Changing the binder, residue by residue: a minibinder against glutaredoxin

The target is glutaredoxin from Nitratireductor indicus; the sequence may be one domain of it.

Target sequence: MTNSKNGSVILYTTPTCPDCRAVKQWFATEGVAFEERDLSDPQIAEEAKARTGVRVAPIVIIEGQVFYGTFADQKPRLAEALKLTGTAQG

Starting binder, a minibinder: SLSRRMRRRIRKIVIALFRVRKYGFEFNIRGMAYEIVKGMSRRDRREFVNILLDLVEEEPEAREFILDMMRNQADVIGEDVVREVMRERNQ

The two are predicted to dock like this:
Amino acid sequence: MTNSKNGSVILYTTPTCPDCRAVKQWFATEGVAFEERDLSDPQIAEEAKARTGVRVAPIVIIEGQVFYGTFADQKPRLAEALKLTGTAQG
Amino acid sequence: SLSRRMRRRIRKIVIALFRVRKYGFEFNIRGMAYEIVKGMSRRDRREFVNILLDLVEEEPEAREFILDMMRNQADVIGEDVVREVMRERNQ
């Protein structure tokens, strides 16, 4: 399962991050449910480092798969992953 | 001028961004600077720079992060504004 359902979409953000806002706006437009976690919280920062090894926000995790980069870089890959899970529309 | 609530929010955001960097994360600092200052008048941008300089004095650990942000993002914040306020505070 994959994409399973998905219900497992986690977004790590930083304050006032334009790319983070762009991801969130796009998720809302596409009907994607997600959990947002703020990297300015030390426990969240440690969690993100331990889970992903990525040091650049925004970071998205879908079903254990990690995506990062600007929104423009991530969008096509996120769209592909979400189509596989069907989370954009049920 | 910036409201008291907005000044408090700005201080919290700047310190949170410093923490993100301290915890080892990189981010689009130029974009974040723009998000803070967009819609601000020149007068409000002067207040923002003064808030940053107050934080430099209050938070020694964040000093270099804040100074680097002002220097490297001066064109986003307002080059003349940054220069003027920094000169005034050097008196």

Every structure and every change in binding described here is a prediction, not a measurement.

Q: The first mutant carries F25L + N28Q. Both residues sit in one binder loop. F25 packs against the target's L39, A45, A48, K49 and R55, while N28 has no steady contact with the target. How does the mutant compare with the starting design?

A: It is computed to be strongly unfavorable, and the starting design remains the running best. The model finds no reliable placement for the mutant, so there are no new contacts to read. Leucine is smaller than phenylalanine and has no aromatic ring, which may leave the F25 site poorly filled, but the pair does not show which edit does the harm.

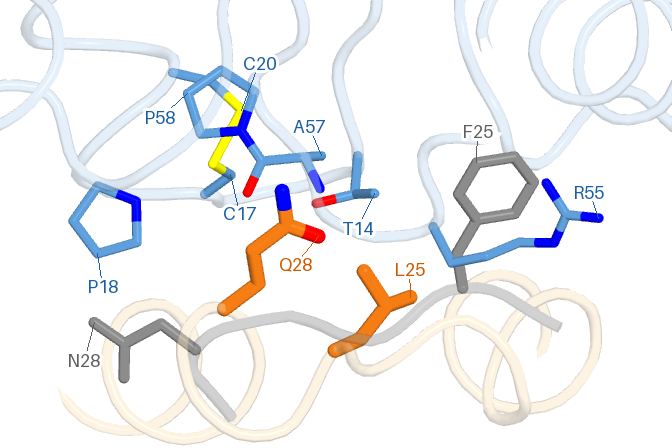
F25L + N28Q laid onto the earlier design's pose, with the old side chains in gray, the new ones in orange and target residues including R55 and A57 in blue. Only one of the repeated predictions is pictured each time, with dashes for its possible hydrogen bonds; a bond that most other predictions lack is treated as absent in the text.

Q: The next mutant is R19N + E35L. R19, on the binder's first helix, only grazes the target's S40. E35, on the second helix, forms a salt bridge with the target's R21. What follows when both change?

A: Computed binding stays about level, so the running best is kept. N19 still only grazes S40. L35 gives up the salt bridge and packs against the target's T16 and P18 instead, and the binder's K38 no longer sits close to R21, whose charge it shares. Perhaps the new nonpolar contact makes up for the lost charge pair.

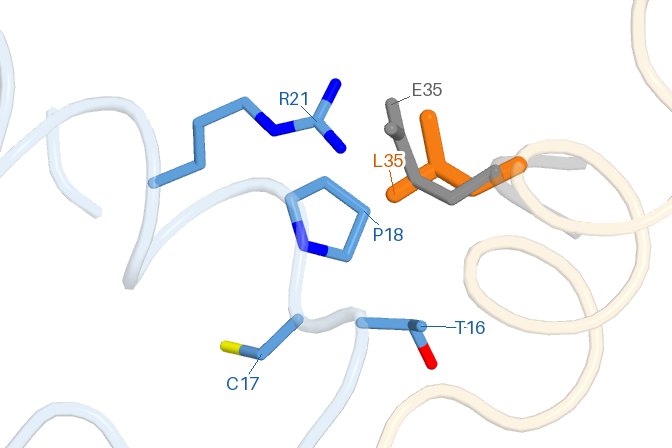
E35L beside the target's T16, C17, P18 and R21.

Q: Now V20Y + E35T. V20, on the first helix, packs against the target's T14, L39 and S40. E35 again starts from its salt bridge with the target's R21. Does the mutant hold up?

A: It is far inferior by the score and is not carried forward. No trustworthy position emerges for either new side chain. Tyrosine is much larger than valine and may not fit where V20 sits; threonine cannot keep the charge pair. The two effects cannot be separated here.

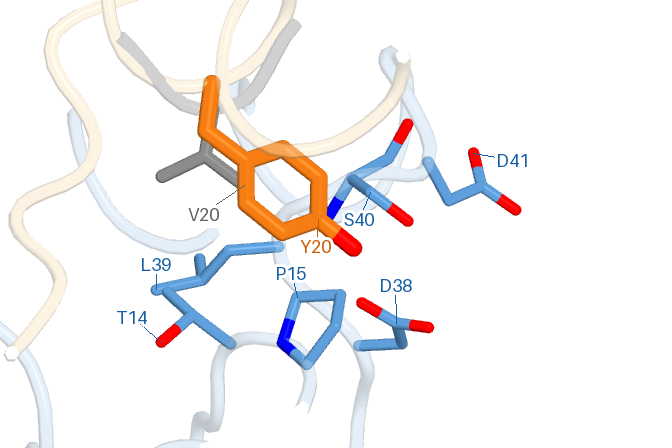
V20Y laid onto the earlier design's pose, near the target's T14, L39 and S40.

Q: What does R19L + E26R do? R19 merely brushes the target's S40. E26, in the loop next to F25, pairs backbone to backbone with the target's R55.

A: This mutant is predicted to improve binding, and it becomes the running best. L19 touches S40 as lightly as before. R26 keeps the backbone pairing with R55 and adds one with the target's A57. The extra pairing may contribute, but the edits came together, so neither earns the credit alone.

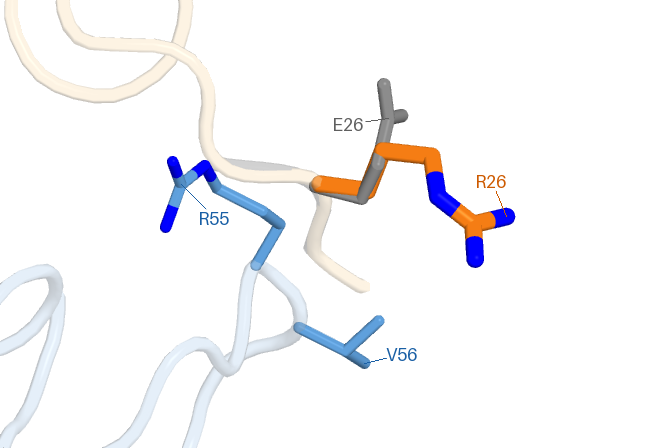
E26R beside the target's R55 and V56.

Q: One edit, F25W, is made to the new running best. F25 still packs against the target's L39, A45, A48, K49 and R55. Can a larger aromatic residue take its place?

A: Computed binding goes down sharply, and the running best stands. The model cannot place the mutant with confidence. Since tryptophan keeps the aromatic character but adds bulk, size is the likelier problem: the space that holds phenylalanine may be too small for it.

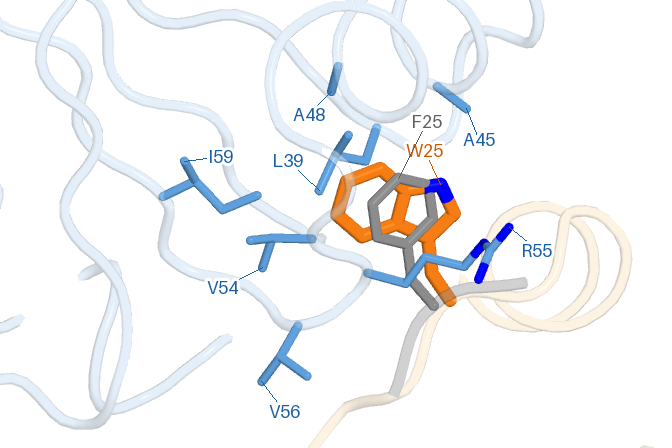
F25W among target residues including L39, A45, A48 and R55.

Q: The next mutant joins L17F + F25D. L17, on the first helix, packs against the target's P15, and F25 has the same broad set of contacts as before. What is the result?

A: The mutant is predicted to impair binding severely, so it is dropped. Neither new residue has a dependable position. Aspartate is small and negatively charged, a poor substitute for an aromatic ring resting on L39 and A45. That is a plausible cause, though L17F is not tested separately.

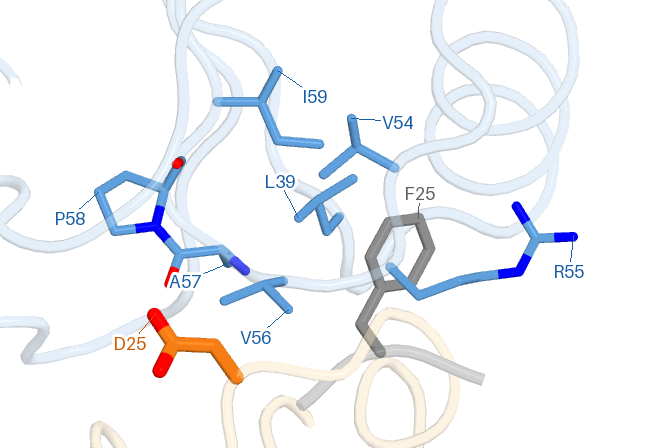
F25D laid onto the earlier design's pose, near target residues including L39, R55 and V56.

Q: M32S changes the second helix. M32 packs against the target's T14 and C17. What happens when this long side chain becomes a short, polar one?

A: The edit is computed to be favorable, and M32S joins the running best. The side chain of S32 hydrogen-bonds to the target's T16 and to the backbone of P15 and T16, while the binder's own backbone at this position also bonds to T16. S32 rests against T16 as well. A likely reason is size: a small residue may let the helix backbone reach the target.

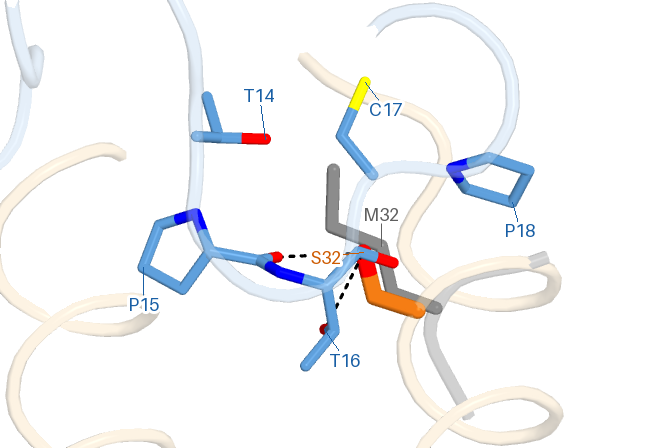
M32S beside target residues including P15, T16 and C17.

Q: Next comes L19K + S32A. L19 just touches the target's S40. S32 has the hydrogen bonds to P15 and T16 described above, some from its side chain and one from its backbone. Does losing the hydroxyl matter?

A: By the score the mutant is neither superior nor inferior in any clear way, and the running best is retained. K19 now packs against S40. A32 loses the side-chain hydrogen bonds but keeps the backbone bond to T16 and the packing there. Alanine is as compact as serine, which may be why so little changes.

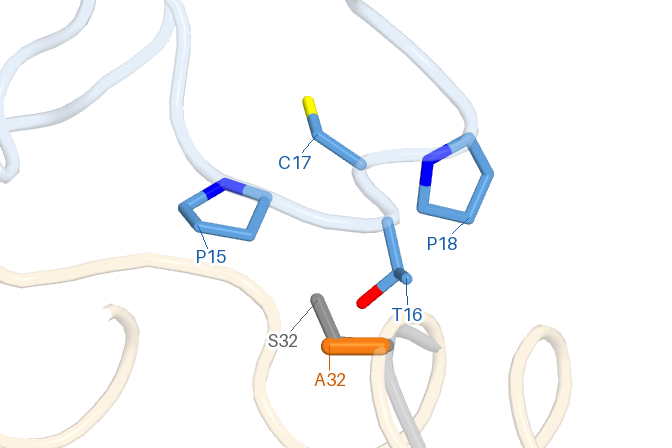
S32A, made together with L19K, beside the target's P15, T16, C17 and P18.

Q: V20F is a single edit on the first helix, where V20 packs against the target's T14, L39 and S40. Is a larger nonpolar residue welcome?

A: No: it is computed to be highly unfavorable, and V20 stays. The model gives no dependable pose. Phenylalanine is as nonpolar as valine but considerably larger, so crowding is a reasonable inference.

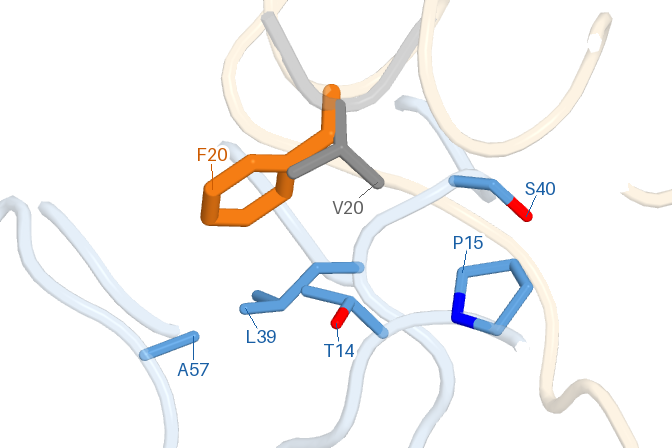
V20F laid onto the earlier design's pose, near target residues including T14, L39 and S40.

Q: S32A is now made alone. S32 bonds through its side chain to the target's T16 and to the backbone of P15 and T16, and through its own backbone to T16. What does the edit do without a partner?

A: Computed binding barely moves, and the running best keeps its serine. A32 retains the backbone hydrogen bond and the packing on T16, but not the side-chain bonds. Those extra bonds therefore seem to add little in the prediction; a small side chain appears to be enough.

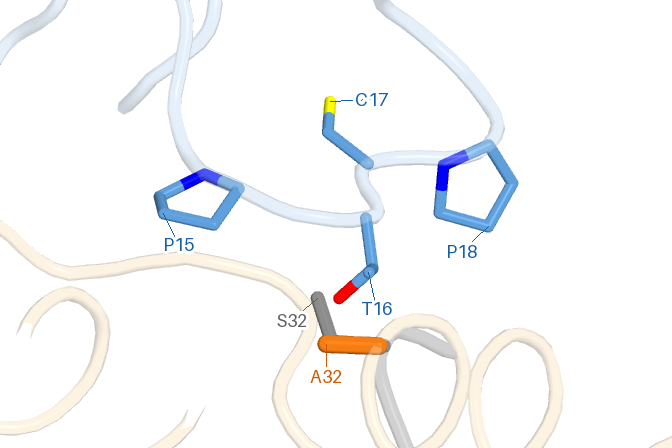
S32A as a single edit, beside the target's P15, T16, C17 and P18.

Q: What about S32N? It replaces the same serine, with its bonds to the target's P15 and T16, by a larger residue that is also polar.

A: The mutant is inferior by the score, and the running best is unchanged. N32 hydrogen-bonds to T16 and, through its side chain, to the backbone of the target's C17. The binder's backbone bond to T16 and the packing there are gone. Asparagine can still form hydrogen bonds, so its greater size is the likelier drawback.

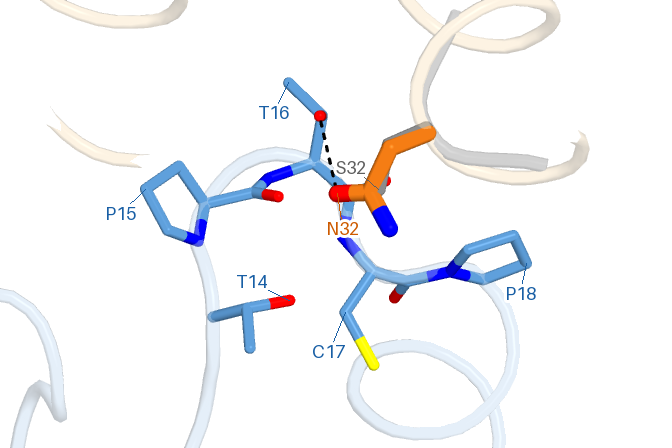
S32N beside target residues including T16 and C17.

Q: S32L + E35N alters two positions on the second helix. S32 has its bonds to the target's P15 and T16. E35 packs against the target's T16 and P18 and forms a salt bridge with R21. How does the mutant fare?

A: It is predicted to impair binding badly and is set aside. L32 packs against T16, C17 and P18, and N35 hydrogen-bonds through its side chain to the backbone of T16. Leucine is bulky where serine was small, and asparagine has no charge to pair with R21. Either change could contribute.

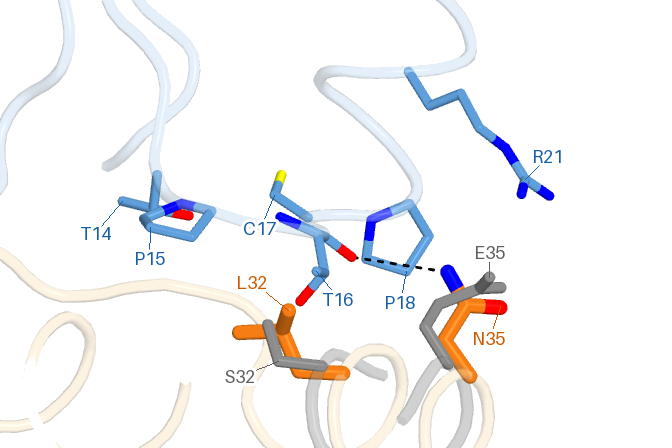
S32L + E35N beside target residues including T16, C17, P18 and R21.

Q: F25Y + F27M changes two aromatic residues in the loop. F25 packs against the target's L39, A45, A48, K49 and R55; F27 packs against T14. Does tyrosine, so close in shape to phenylalanine, preserve binding?

A: Computed binding falls steeply, so neither edit is kept. Y25 retains L39, A45, K49 and R55 but not A48, and its side chain hydrogen-bonds to the backbone of A45 and K49. M27 scarcely reaches T14, and R26 loses its backbone pairing with A57. The added hydroxyl may suit this site poorly, but F27M could share the blame.

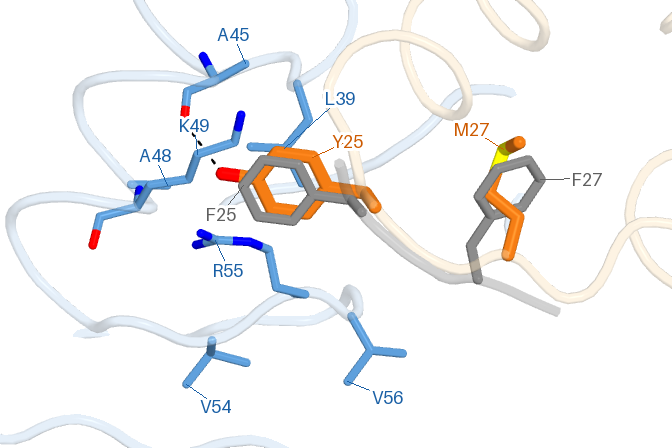
F25Y + F27M near target residues including L39, A45, K49 and R55.

Q: V20S puts a small polar residue where V20 packs against the target's T14, L39 and S40. Is that tolerated?

A: The edit is computed to be very unfavorable, and valine remains in the running best. S20 still packs against T14, and its side chain hydrogen-bonds to the backbone of S40, but contact with L39 is lost. Elsewhere Y23 gains packing on the target's D41, S32 loses its side-chain bond to the backbone of T16, and E35 loses P18. The likely cost is the missing nonpolar contact.

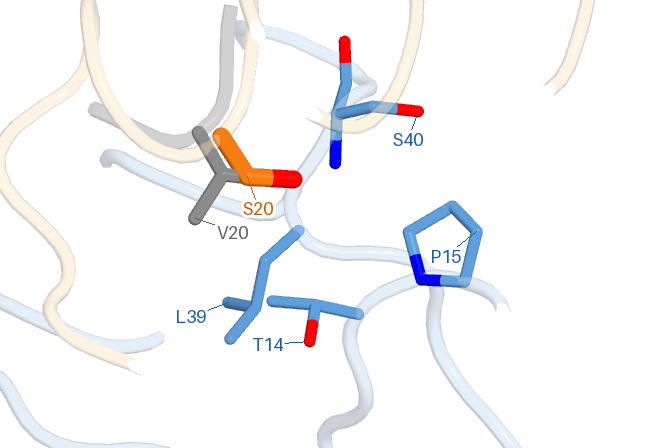
V20S beside the target's T14, P15, L39 and S40.

Q: R26E + E35Y comes next. R26 pairs through its backbone with the target's R55 and A57, and packs against V56. E35 packs against T16 and P18 and has its salt bridge with R21. What is the outcome?

A: The mutant is far inferior by the score and is not adopted. E26 keeps both backbone pairings but loses V56. Y35 packs against T16 and R21 and hydrogen-bonds to R21. S32 loses its side-chain bonds to the backbone of P15 and T16, and K38 no longer lies near R21. The contacts do not fully explain so large a drop, since E35L also gave up the salt bridge at little cost.

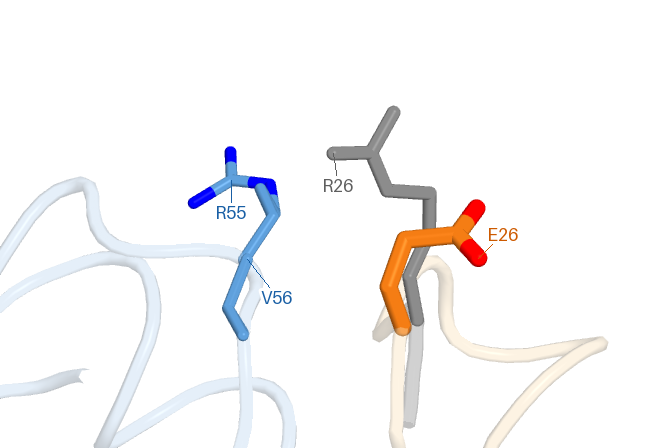
R26E beside the target's R55 and V56.

Q: Y23R + R26K affects the first helix and the loop. Y23 packs against the target's S40, P42 and A45, and its backbone hydrogen-bonds to K49. R26 has its pairings with R55 and A57 and its contact with V56. Does binding survive?

A: The pair is predicted to impair binding, though less drastically than many mutants above, and the running best holds. R23 keeps P42, A45 and the backbone bond to K49 but loses S40. K26 keeps both backbone pairings and loses V56. Replacing an aromatic ring with a charged chain may weaken the packing, but the edits are not separated.

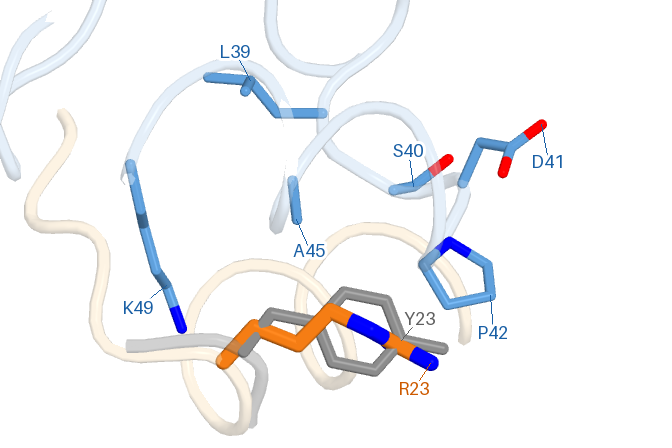
Y23R near target residues including S40, P42, A45 and K49.

Q: A16S is a modest edit on the first helix, where A16 packs against the target's P15. Is there a penalty?

A: Binding is computed to be about the same, and alanine is kept. S16 makes only slight contact with P15 and S40. Both residues are small, so the swap probably disturbs little.

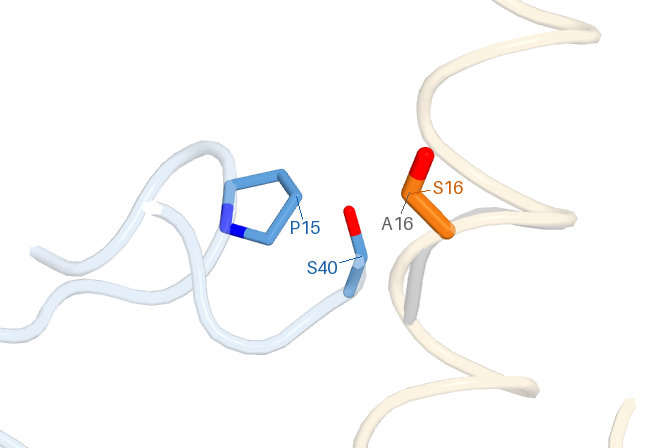
A16S beside the target's P15 and S40.

Q: F25Q + I36Q places two polar residues. F25 has its wide contact with the target's L39, A45, A48, K49 and R55. I36, on the second helix, hardly meets T16. What now?

A: Computed binding goes down heavily, and the running best is untouched. No credible pose is found. Glutamine has a polar amide and no aromatic ring, so it probably cannot replace F25's packing. I36Q may also play a part.

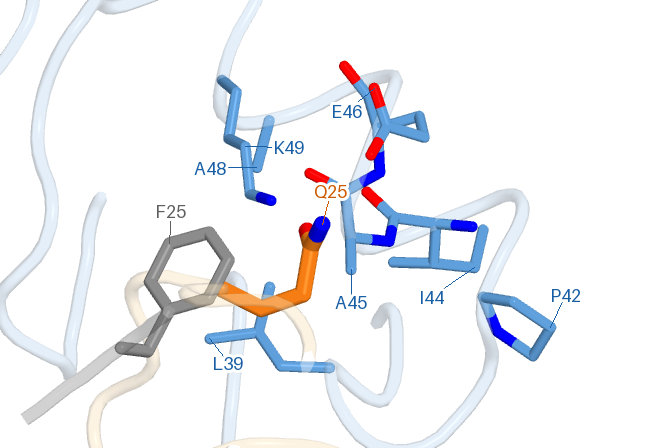
F25Q laid onto the earlier design's pose, near target residues including L39, A45, A48 and K49.

Q: F25L returns, this time alone and in the running best. F25 still packs against the target's L39, A45, A48, K49 and R55. Is leucine acceptable without N28Q beside it?

A: It is computed to be strongly unfavorable, so F25 stays. L25 reaches L39, A45, K49 and R55 but not A48. Most of the neighbors are still touched, so the loss probably reflects leucine's smaller size and missing ring. N28Q is not needed to produce a large drop.

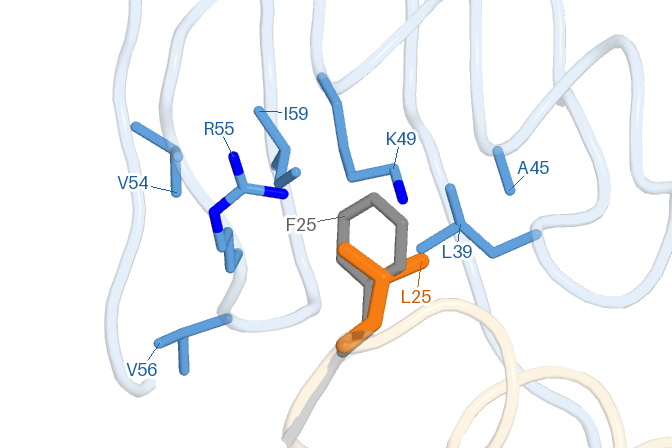
F25L near target residues including L39, A45, K49 and R55.

The overall best is therefore the starting design with R19L + E26R + M32S, and it is predicted to bind far better than the start.

Final binder: SLSRRMRRRIRKIVIALFLVRKYGFRFNIRGSAYEIVKGMSRRDRREFVNILLDLVEEEPEAREFILDMMRNQADVIGEDVVREVMRERNQ

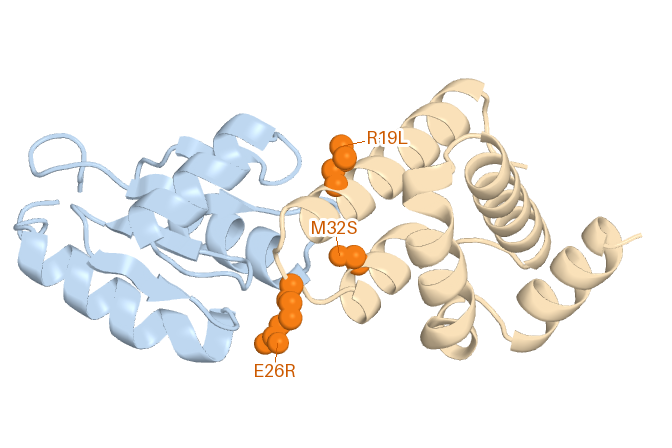
The whole final complex, with the target in pale blue, the binder in pale orange and the side chains that differ from the start as orange spheres.

Q: What does this target want from a binder?

A: The predictions favor phenylalanine at binder position 25, set against the target's L39, A45, A48, K49 and R55. Leucine and tryptophan each fail there as single edits, and the mutants with tyrosine, aspartate or glutamine fail too, though each of those carries a second edit. The site seems to want an aromatic ring of the right size, without added polarity.

Position 20 favors valine, a mid-sized nonpolar residue facing T14, L39 and S40. Phenylalanine and serine both do badly alone, so avoid both extra bulk and the loss of nonpolar contact.

Position 32, near T16, favors a small residue. Serine and alanine are nearly equal, while methionine and asparagine are worse; leucine also fares badly, but only alongside E35N. Hydrogen bonds from the side chain appear optional.

At position 35, glutamate pairs with R21, and leucine looks acceptable beside R19N. The mutants with threonine, asparagine or tyrosine do poorly, always with another edit present. Position 26 offers backbone pairing with R55 and A57; arginine is present in the best design, but its own share of the gain is unproven. Keeping tyrosine at 23 is the cautious choice, since its replacement was tried only together with R26K.

Positions 16 and 19 look forgiving, as their contacts are slight or easily exchanged. The predictions favor preserving the well-fitted residues at 25 and 20 first, keeping 32 small, and looking for variety at the edges.